Biochemist: The target is a bacterial aspartate kinase: MSKIAIGGMVETPALVLLKVLGARKGPGVAGLALSTLGAHGVNVLCVVSSSDRHGRENMTVAVGRDDLDQALGLLQAVGEEIDSESIEVVRNCCLISVYGPHFSERPSIAGMIFDALAAGEIDIHAISTSVSTVSCLIDQGDLERARGQIQSVFLVP

The starting nanobody, numbered sequentially like the target, is: QVQLVESGGGLVQAGDSLRLSCAASGRTFSRKIMGWFRQALGKEREFVAVINGNGSKIYYTDSVKGRFTISRDNAKNTVYLQMNSLKPEDTAVYYCARLDVLDTDPSAFLRYVAYWGQGTQVTVSS

The predicted pose of the binder on its target:
Amino acid sequence: MSKIAIGGMVETPALVLLKVLGARKGPGVAGLALSTLGAHGVNVLCVVSSSDRHGRENMTVAVGRDDLDQALGLLQAVGEEIDSESIEVVRNCCLISVYGPHFSERPSIAGMIFDALAAGEIDIHAISTSVSTVSCLIDQGDLERARGQIQSVFLVP
Amino acid sequence: QVQLVESGGGLVQAGDSLRLSCAASGRTFSRKIMGWFRQALGKEREFVAVINGNGSKIYYTDSVKGRFTISRDNAKNTVYLQMNSLKPEDTAVYYCARLDVLDTDPSAFLRYVAYWGQGTQVTVSS
């Protein structure tokens, strides 16, 4: 009775993260990387882009484990064009997405998901929110614990 | 143009210590992944130690853990390898390297090397 109902939860396992670090400032950096991956048929499951404290651009993409070698090679080539400093590969990740129709009306939902994961001591590589969805990239080894923490707060169908 | 120049190699006795230095050219050294690799006579080149740009992530091959320490001085564009408790098995040409990719699986580091130094010989006699 105290749990908040949500529309569902989707788990996408067997991901790797490719972090393109320290790219040159400017519009179009993430677009070049994503269009290059897309033109070669690499499915990108999640993208997060931000500037660091030194003004350089950082981009994290999540791809299926089987796409790692192709995606890495493409991003290394892109890195030459955008003067990125390095790429970090983080293996054995997964994506948890929680969605429902009430999220636009309850802005605290994302915070509650964060709090639930923090209570489980689950590190988050990246988070993305929309009006109906909160998606978290985590280590795959934390998946079972993350599911349990979210289910402790939310009524999942 | 990136150039990597190693120094500090030489002949030492087992149990001795030695410190290798690698001077790197280039204005962007402070953000680059740097490493040390070694190649013994008749063997494949192997990963020894890797450090990321700010020093927050460091990897060692198992045979040197606890004896070798990688460090960097970004103000001097220099990476170091402190080698303590040296063994005859550590005898090799040691190469400084710059990598483009850091991976949570360090078996991939050799494939990620973008630039090699010319190498410095370390010989450990028994």

Structural biologist: All structures and binding outcomes here are computed, and none has been measured experimentally.

Biochemist: The first candidate changes the binder's Arg31 to Asp, Leu102 to Tyr and Asp105 to Glu. Is it worse than the start?

Structural biologist: Yes, it is predicted to be worse. In CDR1, a salt bridge with the target's Glu85 becomes a pairing of like charges. CDR3's Tyr102 keeps its backbone hydrogen bonds to the target's Ile87 and Val89, but Thr104 loses its bond to the target's Arg91 backbone. The start remains the incumbent.

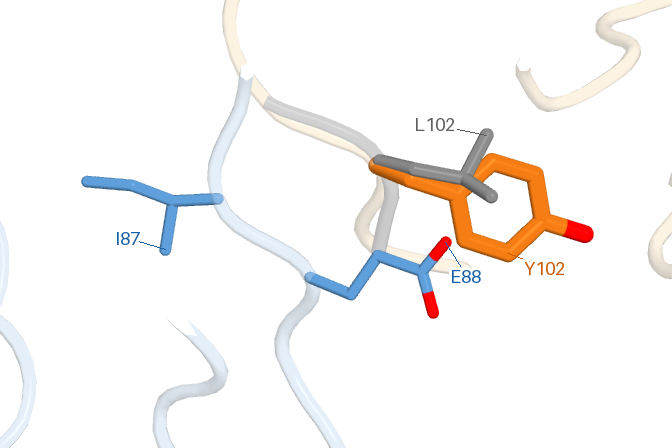
Leu102 to Tyr beside the target's Ile87 and Glu88, with the old side chain gray, the new orange and target residues blue. These views use one predicted model apiece and draw its polar contacts as dashes; the text follows the consensus of the predictions, so the two can differ.

Biochemist: Are Val101 to Tyr, Asp103 to Leu and Asp105 to Trp a gain, a loss or neutral?

Structural biologist: A large predicted loss, with no reliable binding pose. Val101 nestles against the target's Leu72, Gln76 and Ile87, where tyrosine may be too bulky, and leucine cannot replace Asp103's salt bridge with the target's Arg91.

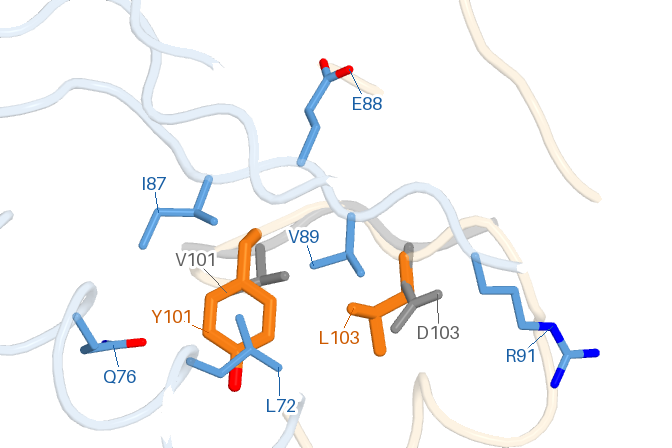
Val101 to Tyr and Asp103 to Leu, with the target's Leu72, Gln76 and Arg91.

Biochemist: Do Ser30 to Arg, Val101 to Thr and Thr104 to Asn compromise binding?

Structural biologist: No, they are a predicted improvement and make the new incumbent. Thr101 hydrogen-bonds to the target's Gln76. Asn104 keeps its bonds to the target's Val89 and Arg91 backbone and now rests against Arg91 as well as Val90. Position 30 makes no consistent contact either way. No single change can claim the credit.

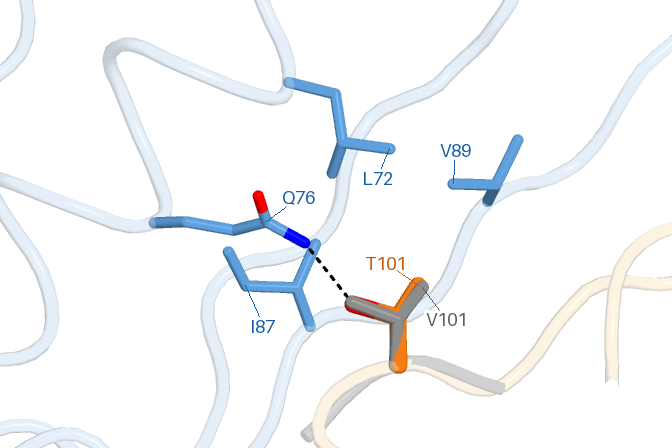
Val101 to Thr among the target's Leu72, Gln76, Ile87 and Val89.

Biochemist: Do Lys57 to Trp, Thr101 to Asp and Asp105 to Tyr raise affinity?

Structural biologist: No, predicted affinity drops sharply, and the binder cannot be placed with confidence. CDR2 gives up Lys57's salt bridge with the target's Glu88, and Asp101 would bring charge to a largely nonpolar patch.

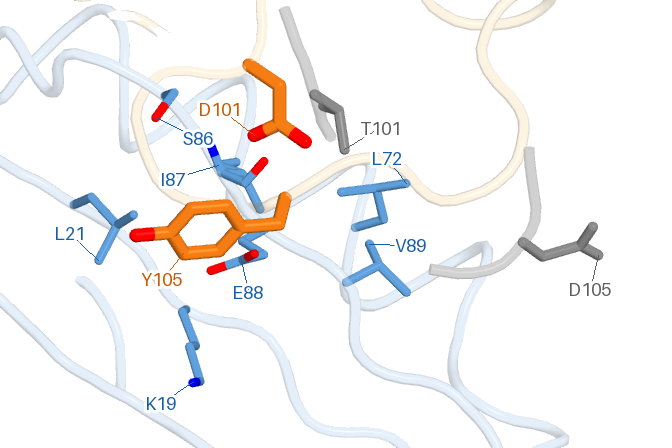
Asp105 to Tyr and Thr101 to Asp, laid onto the earlier design's pose, with the target's Leu72, Ile87 and Val89.

Biochemist: Does Leu102 to Phe weaken or strengthen the grip?

Structural biologist: It strengthens the modelled grip and is carried forward. Both residues bond through their backbone to the target's Ile87 and Val89 and lie against its Glu88. The contacts don't explain the gain, though a flat ring may cover that strand better.

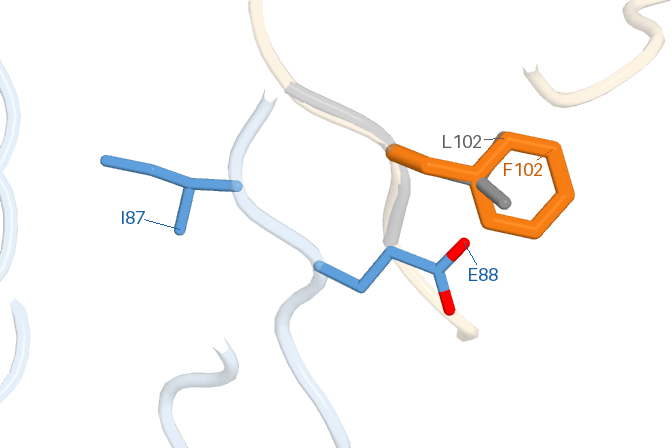
Leu102 to Phe beside the target's Ile87 and Glu88.

Biochemist: Is Asp105 to Thr worse than the incumbent?

Structural biologist: Yes, far worse in the prediction. Both side chains lean on the target's Arg91. Losing negative charge beside that arginine may matter, even without a direct salt bridge.

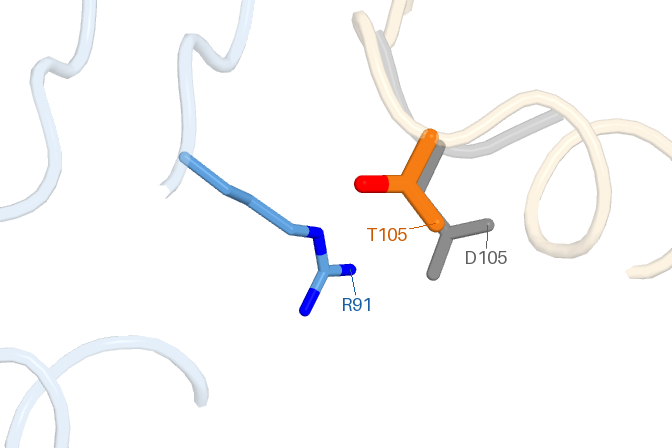
Asp105 to Thr beside the target's Arg91.

Biochemist: How would you label Arg30 to Ser, Asn54 to Ser and Phe102 to Leu?

Structural biologist: A predicted loss. Positions 30 and 54 have no lasting contact before or after, and Leu102 keeps the same partners. Removing the ring that just helped is the likeliest cause.

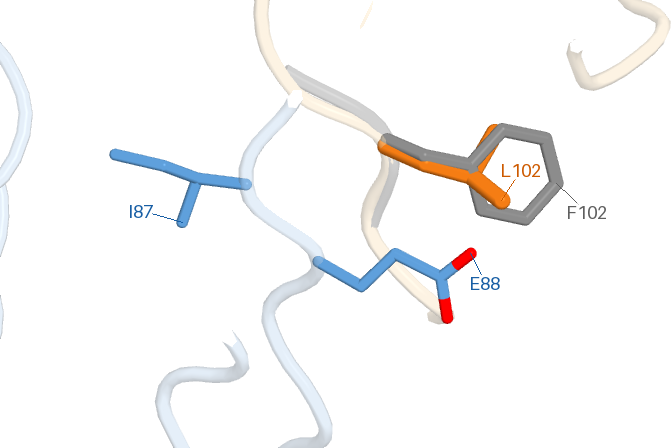
Phe102 to Leu next to the target's Ile87 and Glu88.

Biochemist: Do Arg31 to Gly and Thr101 to Val compromise binding?

Structural biologist: No, computed binding improves, and this becomes the incumbent. Position 31 trades contact with the target's Glu85 for a backbone hydrogen bond to its Ser86, perhaps through glycine's flexibility. Position 101 trades its bond to the target's Gln76 for nonpolar contact with Leu72 and Val89. Either could be responsible.

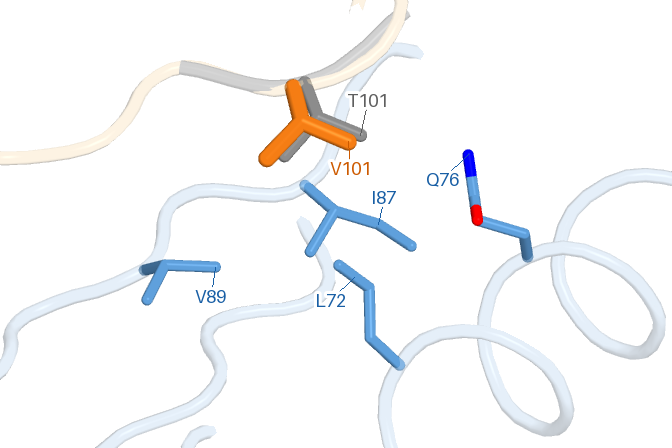
Thr101 to Val among the target's Leu72, Gln76, Ile87 and Val89.

Biochemist: Is affinity higher with Val101 to Ile, Phe102 to Arg and Ala108 to Lys?

Structural biologist: No, it is predicted to be much lower. Arg102 gains a salt bridge with the target's Glu88, but the binder's Asn52 loses its hydrogen bond there. Ile101 exchanges the target's Val89 for Gln76. Lys108 puts positive charge against the target's Arg91, probably unfavorably, and the binder's Asp105 loses that contact.

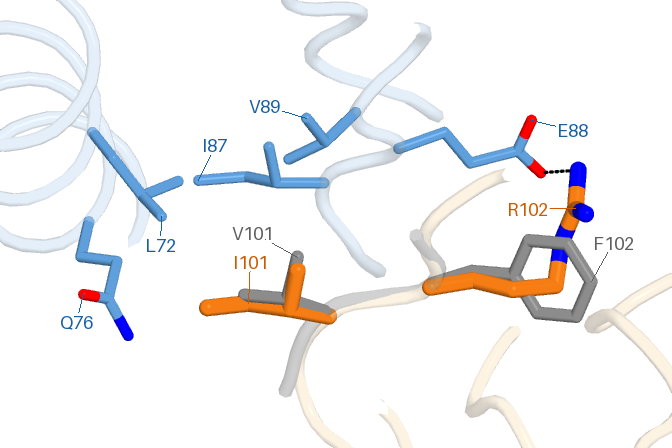
Phe102 to Arg and Val101 to Ile, with the target's Leu72, Gln76, Glu88 and Val89.

Biochemist: What does Phe102 to Leu alone do to the grip?

Structural biologist: It weakens the predicted grip. The backbone bonds and contact with the target's Glu88 survive, while the binder's Asp105 slips off the target's Arg91. Phenylalanine again beats leucine, possibly by steadying the loop.

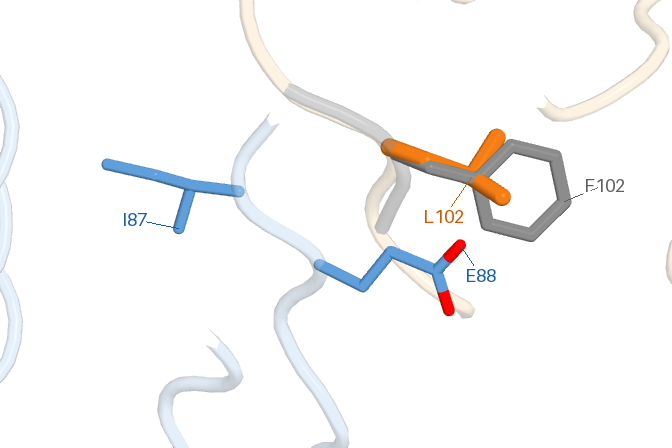
Phe102 to Leu with the target's Ile87 and Glu88.

Biochemist: Is a candidate with Asn52 to Thr, Val101 to Leu and Tyr112 to Phe worse?

Structural biologist: Yes, it is predicted to be far worse, and no convincing pose emerges. Asn52 hydrogen-bonds to the target's Glu88, while Val101 and Tyr112 both touch its Leu72. These modest changes disturb both sites at once, so the culprit is unclear.

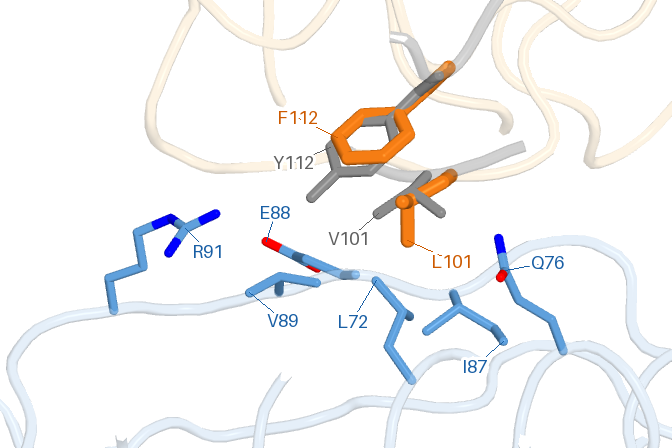
Val101 to Leu and Tyr112 to Phe, with the target's Leu72, Ile87 and Val89.

Biochemist: Is Asn104 to Arg a gain, a loss or neutral?

Structural biologist: A large computed loss. Asparagine bonds to the target's Val89 and Arg91 backbone and sits against Val90 and Arg91, whereas arginine only grazes Val89. The binder's Asp103 also stops resting on Arg91. A compact polar residue seems to suit this spot.

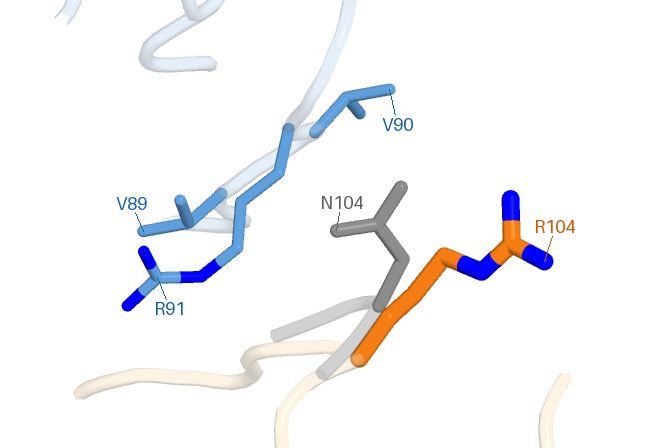
Asn104 to Arg beside the target's Val89, Val90 and Arg91.

Biochemist: Do Asp103 to Asn, Asn104 to Tyr and Tyr112 to Asn compromise binding?

Structural biologist: Yes, severely in the prediction, which leaves the pose uncertain. They remove the charge paired with the target's Arg91, put bulk beside its Val90 and take the ring away from its Leu72. Any of these could contribute.

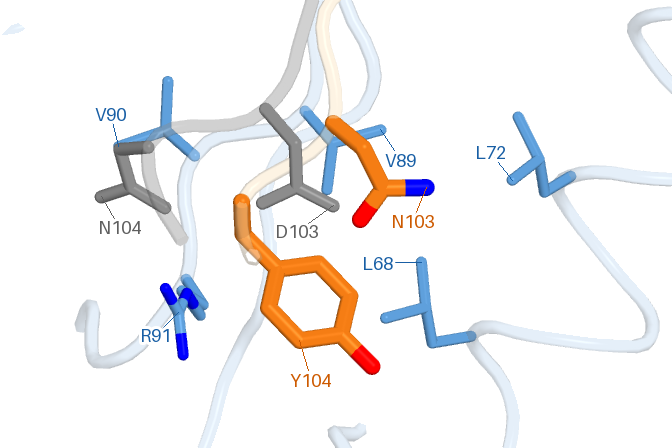
Asn104 to Tyr and Asp103 to Asn, with the target's Val89, Val90 and Arg91.

Biochemist: Do Asn104 to Ala and Ala108 to Leu improve affinity?

Structural biologist: No, expected affinity falls steeply. Ala104 loses the hydrogen bonds and just brushes the target's Val89, while position 108 scarcely reaches its Arg91 either way. The binder's Asp103 and Asp105 no longer lie against that arginine. Smallness alone appears insufficient at 104.

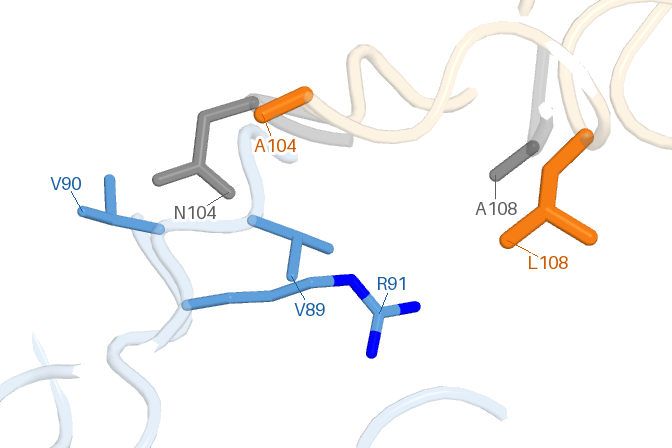
Asn104 to Ala and Ala108 to Leu, with the target's Val89, Val90 and Arg91.

Biochemist: Does Tyr112 to Asp loosen or tighten the hold?

Structural biologist: It loosens the modelled hold. Tyrosine rests on the target's Leu72, whereas the short, charged aspartate finds no stable partner. That suggests the nonpolar contact is useful.

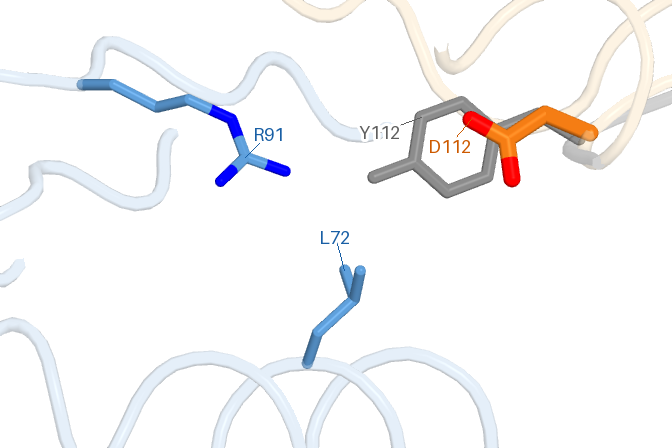
Tyr112 to Asp with the target's Leu72 and Arg91.

Biochemist: Is the candidate with Asp100 to Val and Tyr112 to Arg worse?

Structural biologist: Yes, its predicted binding is worse. Val100 keeps the backbone bond to the target's Ile87, but Arg112 leaves the target's Leu72 and sits near the like-charged Arg91. The binder's Arg30 gains a salt bridge with the target's Glu85, though it also approaches the target's Arg56.

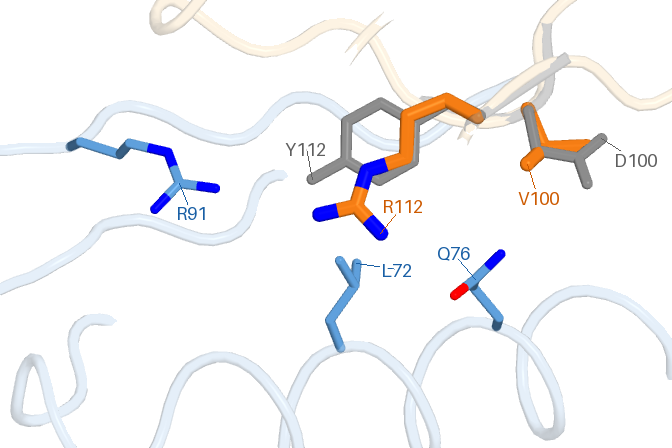
Asp100 to Val and Tyr112 to Arg, with the target's Leu72, Gln76 and Arg91.

Biochemist: How would you label Arg30 to Tyr, Ile33 to Leu and Ala108 to Gln?

Structural biologist: A predicted loss. Tyr30 only skims the target's His54 and Glu85, Leu33 keeps contact with its Ser86, and Gln108 settles against its Arg91. The binder's Arg111 gains a salt bridge with the target's Asp69, but Asn52 loses its bond to the target's Glu88. The contacts offer no clear cause.

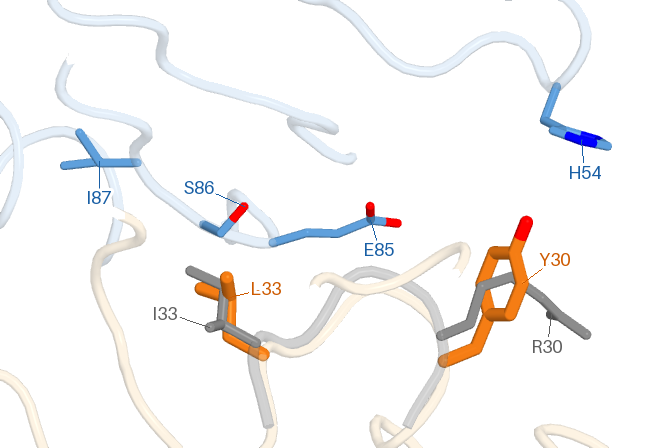
Ile33 to Leu and Arg30 to Tyr, with the target's His54, Glu85 and Ser86.

Biochemist: Which design is best overall?

Structural biologist: The incumbent, carrying Ser30 to Arg, Arg31 to Gly, Leu102 to Phe and Thr104 to Asn, with Val101 restored. It is predicted to bind far better than the start, with a confidently modelled interface: QVQLVESGGGLVQAGDSLRLSCAASGRTFRGKIMGWFRQALGKEREFVAVINGNGSKIYYTDSVKGRFTISRDNAKNTVYLQMNSLKPEDTAVYYCARLDVFDNDPSAFLRYVAYWGQGTQVTVSS

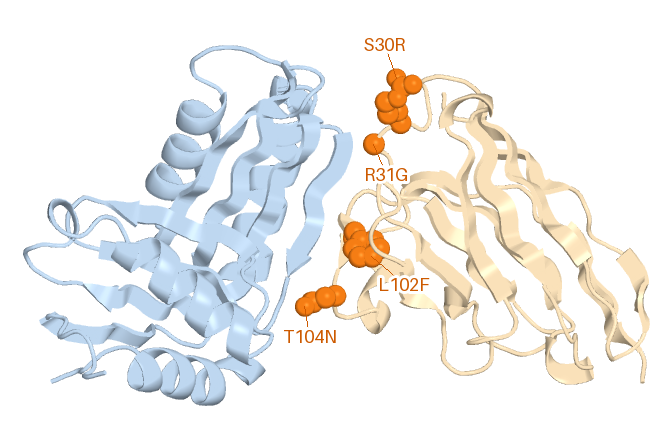
The final complex, target pale blue and binder pale orange, with side chains that differ from the start as orange spheres.

Biochemist: What does this target want from a binder?

Structural biologist: The predictions favor a CDR3 that pairs with the target's strand at Ile87 and Val89 through the backbone of binder positions 100, 102 and 104. They prefer phenylalanine over leucine at 102 and a compact polar residue such as asparagine at 104. Small, branched Val101 and aromatic Tyr112 cover the target's Leu72, while Asp103 and Asp105 face its Arg91. Outside CDR3, Gly31 and Ile33 meet the target's Ser86, and Asn52 and Lys57 engage its Glu88, though none of those four was changed alone.

The predictions argue against arginine or alanine at 104, threonine at 105 and charged residues at 112. More tentatively, they discourage larger or charged side chains at 101 and added positive charge near the target's Arg91.